The target was an HTH arsR-type domain-containing protein, possibly just one domain of it.

Target sequence: MAAVSTTDPRLRALAHPVRLRMLSLLWSAPLSAAALARELAISHALASQHLRRLDAAGLVELADVRARRGGRERRYRAVRGPWLTEQQEGQPLLAESLARNLLDRVAHRAPGTAGVTTDAELWVSPDAWAAARRRLHAIMTELHDAAQPPHAPGTVRVGATLMAFEMTDPPPAAED

Starting binder: SEEERKKEILKAFIELFEYLRKKYGKRNKEVIELFDEIMLYLVKNKGLDDDELDDVFINIFIQ

Structure prediction before any mutation:
């Protein structure tokens, strides 16, 4: 039995790729379980279960409850707060979810449109890395802040996945 | 007893999805969707613990 219970509950909640996508959708607008189910192409019951797990982990909160034909509609939003990737023990789980979401999003890439593709393993000064990290954070924050509700007129659907981090040195070569 | 029955159900569920993971890979979308739907059934109808089943998901498909 893996020792998953020692992982930050927020990072554990995002170990499921659907919950990570759900959180991303909730950054741009409050959404109901029904709306999330449609966007994610999953059952309403499954969307409600995932949403409950995000809520229990403190990643989403109830935004409003409104009357609708046939009952009440609960809409949730993402809780704004510190970046979730700072808990080091949980980062491999988050990385797996990010990688899976990247592959799924790329499968829906619009042909012939502009994008950014990069891959890097670099040696840079600590000052250059700190400056780069700050700029990357600012760019992604601006992109998140510019987001409008899903399918809003005049928008394009974009996928953006970013993980940039300081790497450890390689271990010494084995003598065998 | 009821707890023994839940343990037997959990064991069978784990064995099935370990088999399906081996056969189809840990990233197979259809297998993961099936896991989630059966998990919902087991929580609702057989009283299994949903936190425990989420841990099983992570152990089988993410780690």
């Amino acid at each position: 039995m893996a020792a998953v219970s020692t992982t930050d509950p927020r990072l554990r909640a995002l170990a499921h790729p659907v919950r990570l996508r759900m959180l991303s959708l909730l950054w741009s607008a409050p959404l109901s379980a029904a709306a999330l189910a449609r966007e994610l192409a999953i059952s309403h019951a499954l969307a409600s279960q995932h949403l409950r797990r995000l809520d229990a982990a403190g990643l989403v909160e109830l935004a409003d409850v409104r009357a609708r034909r046939g009952g009440r509609e609960r809409r949730y939003r993402a809780v704004r707060g510190p970046w979730l990737t700072e808990q080091q023990e949980g980062q491999p789980l988050l990385a797996e979810s990010l990688a899976r979401n990247l592959l799924d999003r790329v499968a829906h890439r619009a042909p012939g449109t502009a994008g950014v593709t990069t891959d890097a393993e670099l040696w840079v000064s600590p000052d250059a890395w700190a400056a780069a990290r700050r700029r990357l954070h600012a760019i992604m924050t601006e992109l998140h802040d510019a987001a409008q509700p899903p399918h809003a007129p005049g928008t394009v659907r974009v996928g953006a996945t970013l993980m940039a981090f300081e790497m450890t040195d390689p271990p010494p070569a084995a003598e065998d | 007893s009821e707890e023994e029955r839940k343990k037997e159900i959990l064991k069978a569920f784990i064995e099935l999805f370990e088999y399906l993971r081996k056969k189809y890979g840990k990233r197979n979308k259809e297998v993961i969707e099936l896991f989630d739907e059966i998990m919902l059934y087991l929580v609702k109808n057989k009283g299994l613990d949903d936190d425990e089943l989420d841990d099983v998901f992570i152990n089988i498909f993410i780690q």

Every structure and outcome here came from computer prediction, with nothing measured at the bench.

We began with Asp51→Asn, in the binder's third helix, and predicted binding resembled that of the starting design. The aspartate had made a salt bridge with the target's Arg53 and a backbone hydrogen bond to its Arg12. Asparagine offered only a hydrogen bond to Arg53, which apparently sufficed, but we kept the aspartate.

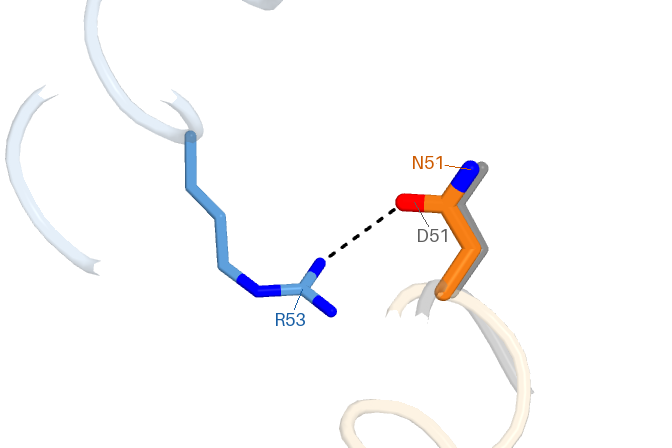
Asp51→Asn beside the target's Arg53, with the old side chain in gray, the new one in orange and target residues in blue. Each close-up shows one of several predicted models, with close polar atoms joined by dashes; the text goes by what most predictions agree on, which may be fewer bonds.

Ile62→Asp left us with a far weaker predicted binder. Near the end of the third helix, the isoleucine had rested against the target's Ala15, Leu93 and Glu96. The variant could not be placed reliably, so we had no new contacts to read. A carboxylate would probably be unwelcome between nonpolar side chains and another acid.

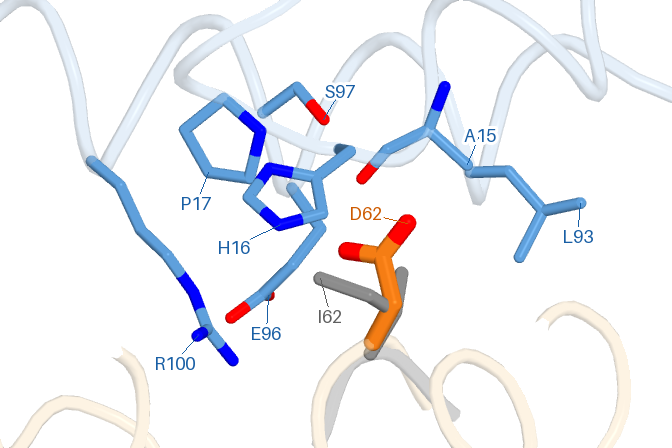
Ile62→Asp laid onto the earlier design's pose, near the target's Ala15, Leu93 and Glu96.

When Asp50→Gln was introduced, predicted binding improved, and this became the best design so far. The aspartate, early in the third helix, had hydrogen-bonded to the target's Gln49 and held its Arg53 through a salt bridge and a backbone hydrogen bond. Glutamine kept the Gln49 bond and simply lay against Arg53, while the binder's Asp36 gained a hydrogen bond to the target's His50. With the binder's Asp51 and Asp54 already pairing with Arg53, another acid may have been surplus.

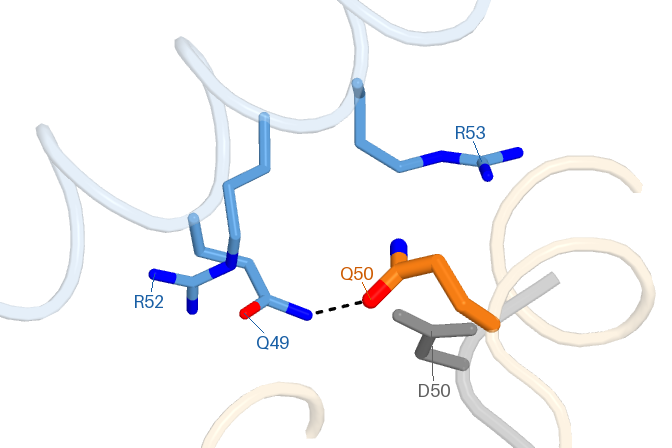
Asp50→Gln with the target's Gln49, Arg52 and Arg53.

We then saw Asp51→Asn on this new background, and its computed binding matched that of the best design so far. Again a hydrogen bond replaced the salt bridge to the target's Arg53, suggesting that a neutral polar partner could serve. Asp51 stayed.

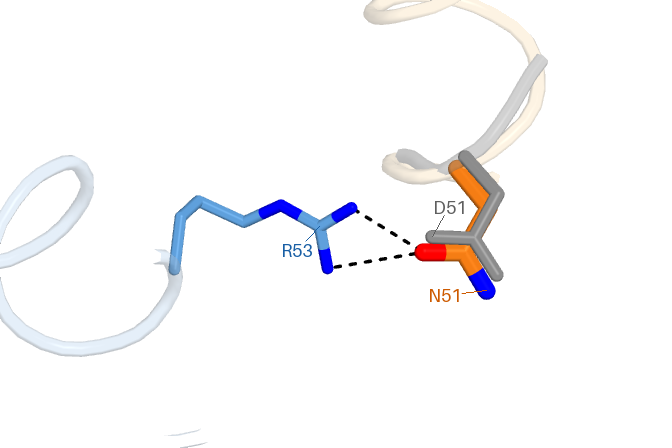
Asp51→Asn next to the target's Arg53.

Leu40→Glu, in the second helix, made the binder weaker in the prediction. Leucine had touched the target's Ala45 and Gln49, and glutamate retained only Gln49. The binder's Gln50 also lost its hydrogen bond to that residue. This patch seemed to prefer a nonpolar side chain to a charge that is costly to take out of water.

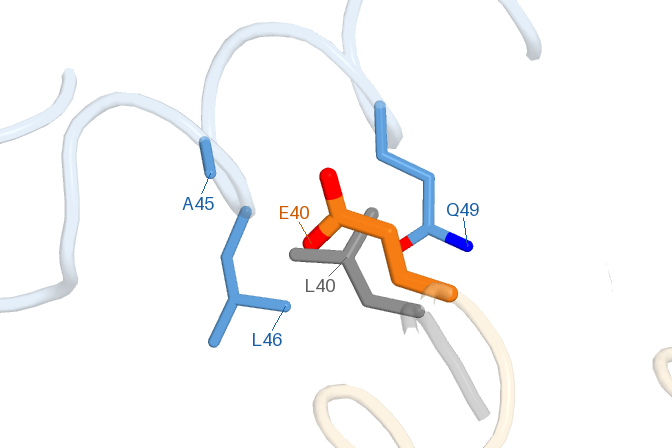
Leu40→Glu among the target's Ala45, Leu46 and Gln49.

With Glu52→His, modelled binding held steady. Neither side chain at this third-helix position made lasting contact with the target, which probably explained the indifference, and we retained the glutamate.

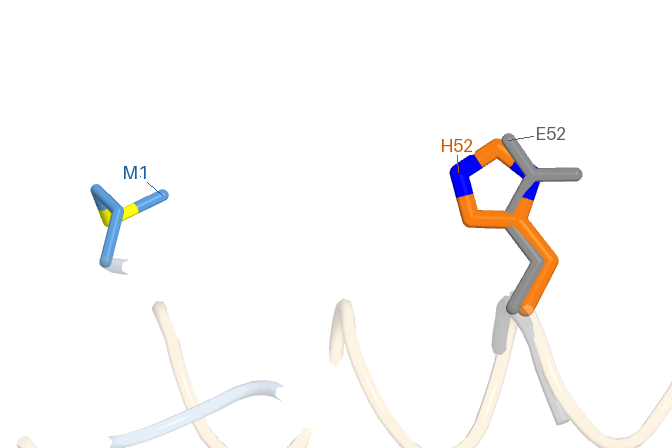
Glu52→His with the target's Met1.

Predicted binding by the Phe57→Tyr variant trailed that of the best design so far. Both rings sat against the target's His16 and Pro17 from the third helix, but with tyrosine the binder's Asp36 lost its hydrogen bond to the target's His50. The added hydroxyl may have disturbed a close fit, although the ring's own contacts did not show how.

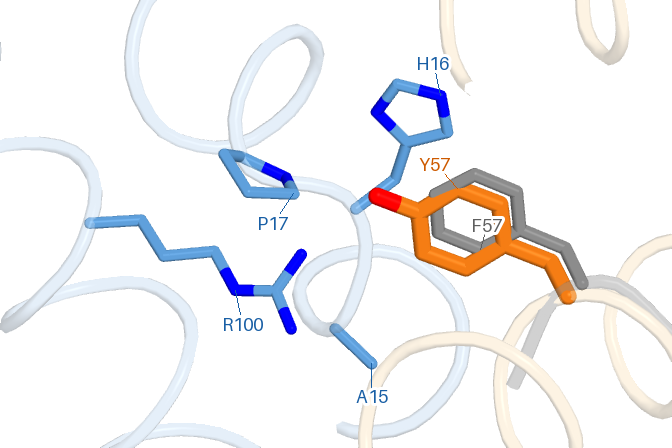
Phe57→Tyr near the target's Ala15, His16 and Pro17.

Asp55→Met gave an equally good binder, by prediction, and was not kept. In the best design so far, this third-helix aspartate only grazed the target's Val4 and Arg12. Methionine settled against Arg12, to no evident benefit.

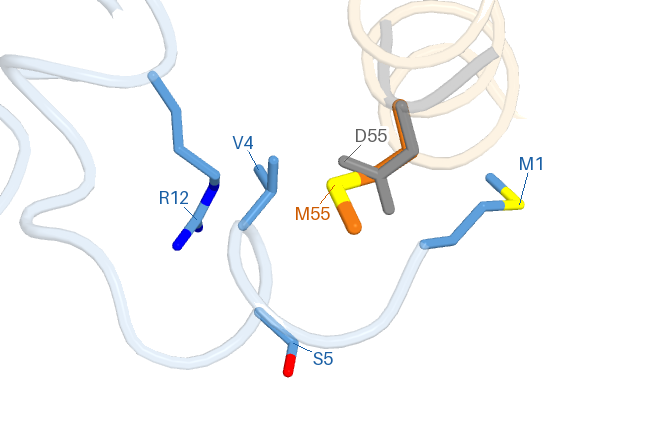
Asp55→Met near the target's Val4, Ser5 and Arg12.

When Asp55→Ser went in instead, computed binding again stayed level. Serine hydrogen-bonded to the target's Arg12, and the binder's Asp51 regained its backbone bond to that arginine. Acidic, nonpolar and small polar side chains had all fared alike, so the position looked permissive, and Asp55 remained.

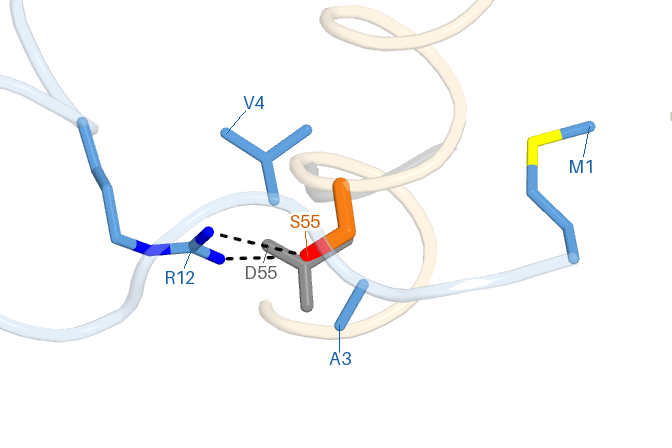
Asp55→Ser near the target's Ala3, Val4 and Arg12.

The Asp54→Ile variant was predicted to bind less well than the best design so far. From the middle of the third helix, the aspartate had formed salt bridges with the target's Arg19 and Arg53. Isoleucine could only lean on Arg53, and the binder's Gln50 lost its bond to the target's Gln49. Unlike position 50, this spot seemed to need its negative charge.

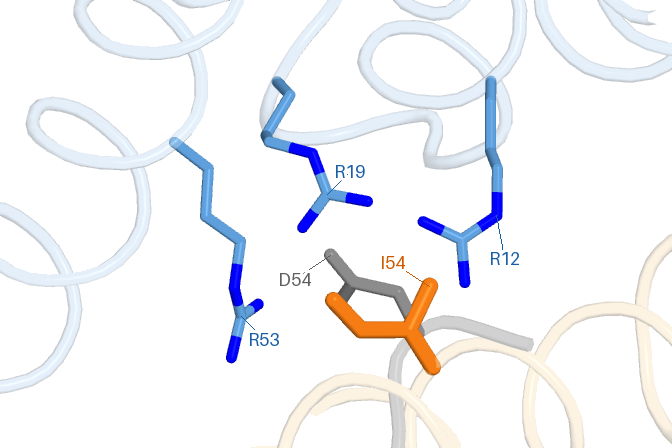
Asp54→Ile among the target's Arg12, Arg19 and Arg53.

Arg27→Phe, in the loop between the first two helices, also left a weaker predicted binder. The arginine had paired with the target's Glu96 while lying along its Arg100, despite their like charges. Phenylalanine stayed against Arg100 and made a backbone hydrogen bond to it. The binder's Lys26 took over Glu96 but let go of Arg100, and its Lys29 lost a salt bridge to the target's Asp104. The ring apparently did not repay this reshuffling of the polar network.

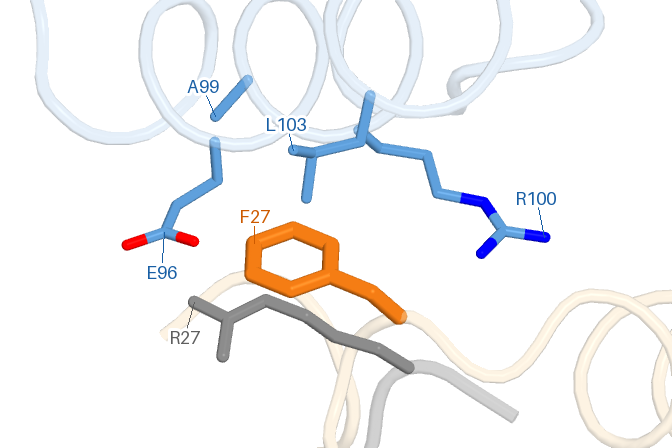
Arg27→Phe near the target's Glu96, Arg100 and Leu103.

On introducing Lys44→Gln, in the second helix, we saw little change in predicted binding. The lysine had sat near the target's positively charged Arg52, whereas glutamine found no regular partner. Any repulsion relieved was presumably minor, and Lys44 stayed.

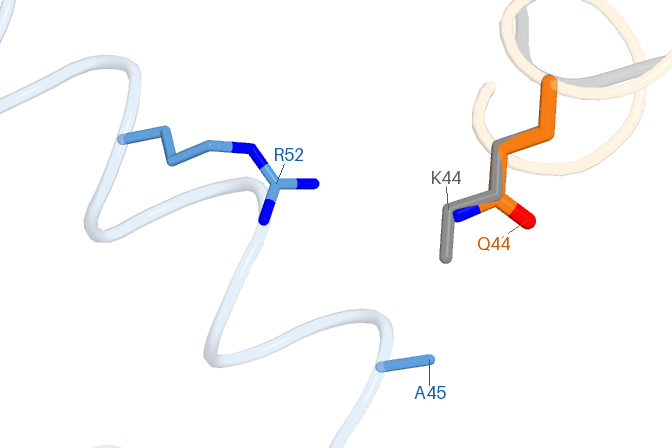
Lys44→Gln with the target's Ala45 and Arg52.

Modelled binding by the Phe57→Leu variant fell short of the best design so far. Leucine still reached the target's His16 but no longer its Pro17, and the binder's Lys26 lost its backbone bond to the target's Arg100. Together with the tyrosine result, this suggested a site suited to a full aromatic ring without a polar tip.

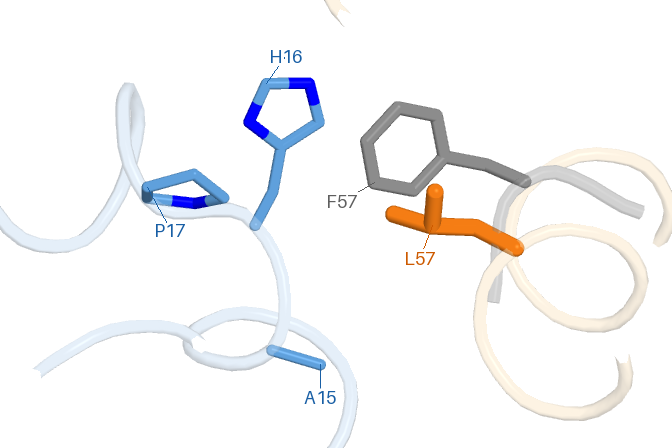
Phe57→Leu beside the target's Ala15, His16 and Pro17.

Glu37→Leu, in the second helix, left predicted affinity about where it was. A hydrogen bond to the target's Ser43 gave way to nonpolar contact with its Leu46. The trade looked even, and we carried on with glutamate.

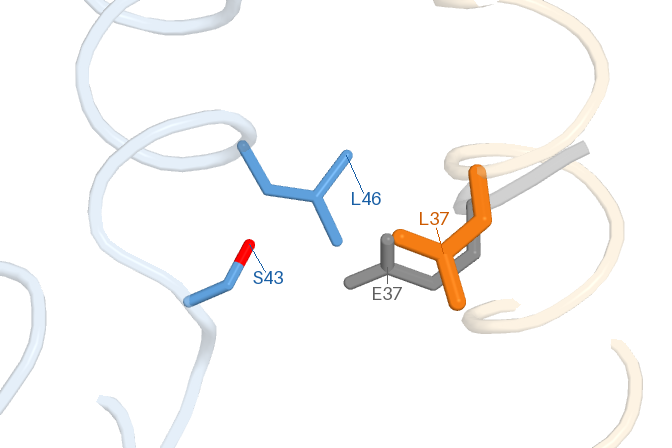
Glu37→Leu with the target's Ser43 and Leu46.

When Leu40→Phe was introduced, predicted binding improved, giving a new best design so far. Where leucine had met the target's Ala45 and Gln49, the ring spread across Leu46, Gln49 and His50. The binder's Glu33 and Glu37 came against Leu46, and its Asp36 shifted from Leu46 toward His50. Hydrogen bonds to the target's Ser43 and Gln49 were lost, but broader nonpolar coverage seemed to outweigh them, consistent with the poor showing of glutamate here.

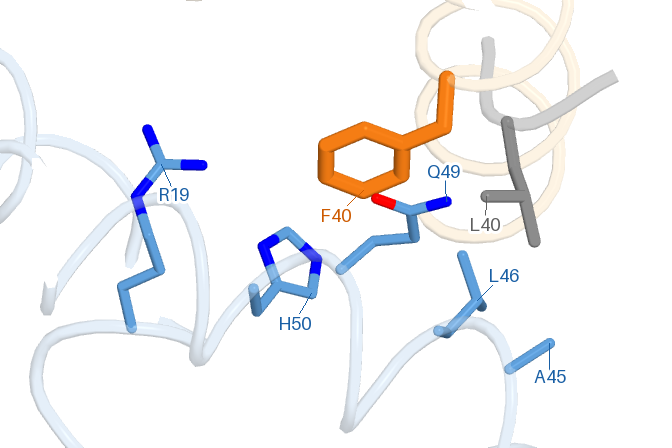
Leu40→Phe among the target's Leu46, Gln49 and His50.

Computed binding by the Gln50→Pro variant surpassed that of the best design so far, and we carried it forward. By then the glutamine was merely resting on the target's Arg53. Proline kept that contact and restored a backbone hydrogen bond to the arginine. Proline often suits the beginning of a helix, and its rigidity may have held the backbone in position.

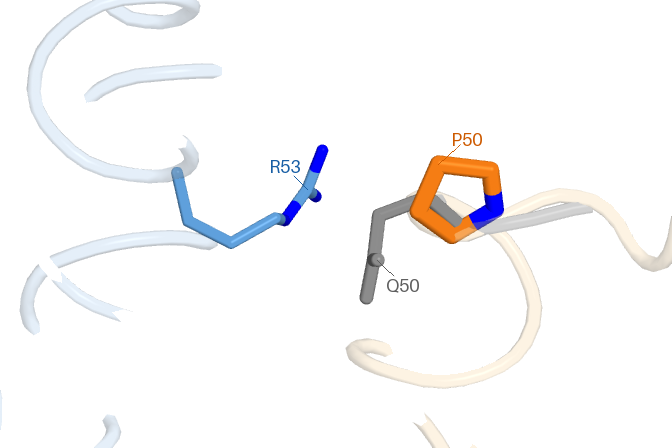
Gln50→Pro against the target's Arg53.

Asp36→Gln produced a much weaker binder in the prediction. This second-helix aspartate had nestled against the target's His16 and His50, hydrogen-bonding to both. No trustworthy placement emerged for the variant, so we could only infer that the histidines wanted a short carboxylate that a longer, neutral amide could not replace.

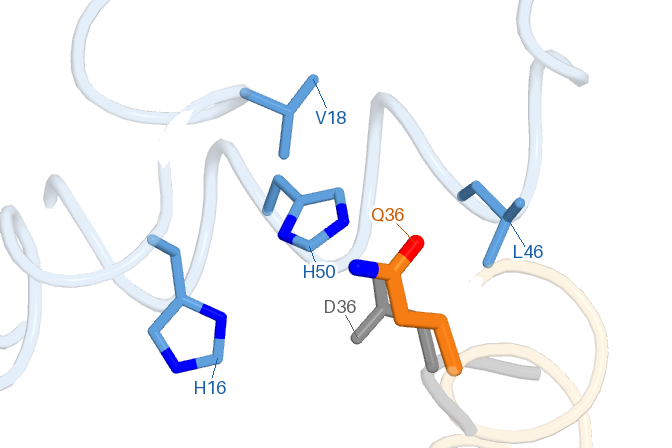
Asp36→Gln near the target's His16, Leu46 and His50.

With Asp51→Ser, predicted binding declined. In the best design so far, the aspartate made salt bridges with the target's Arg12 and Arg53, along with a backbone bond to Arg12. Serine hardly reached either, and the binder's Pro50 lost its backbone bond to Arg53. Since asparagine had been tolerated on earlier backgrounds, reach may have mattered as well as charge.

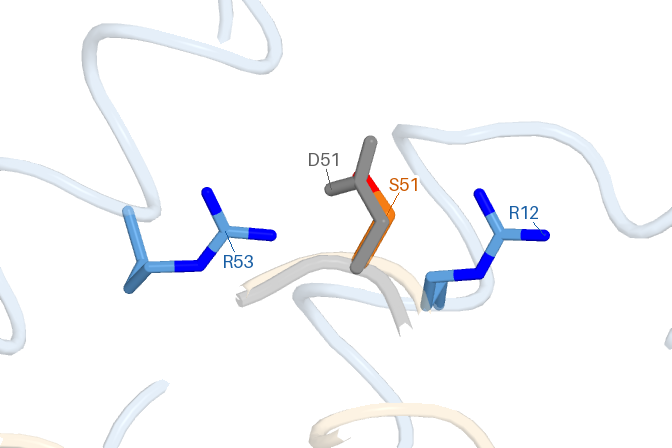
Asp51→Ser with the target's Arg12 and Arg53.

That left us with an overall best design carrying Leu40→Phe and Asp50→Pro, the latter by way of glutamine. It had a confidently modelled interface and was predicted to bind far better than the start.

Final binder: SEEERKKEILKAFIELFEYLRKKYGKRNKEVIELFDEIMFYLVKNKGLDPDELDDVFINIFIQ

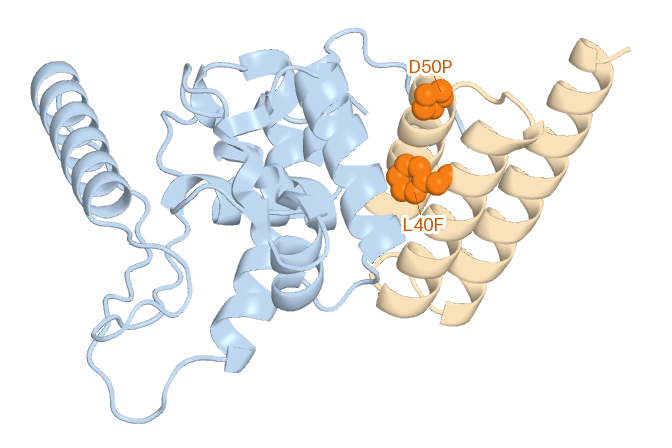
The whole final complex, with the target in pale blue, the binder in pale orange and side chains that differ from the start as orange spheres.

So what did this target want? On the binder's second helix, the predictions favored a short acid at 36 for the target's His16 and His50, and a large nonpolar ring at 40 over its Leu46, Gln49 and His50. On the third, they favored proline at 50 against the target's Arg53, aspartate at 54 for its Arg19 and Arg53, and a polar side chain at 51 long enough to engage Arg53. Further along, they preferred phenylalanine at 57 against the target's His16 and Pro17, and nonpolar isoleucine at 62 by its Leu93. In the loop, they favored arginine at 27 facing the target's Glu96.

Binder positions 37, 44, 52 and 55 tolerated the edits tried. The predictions argued against acids at 40 or 62, a greasy side chain at 54, serine at 51, phenylalanine at 27, and even modest-looking swaps at 36 and 57.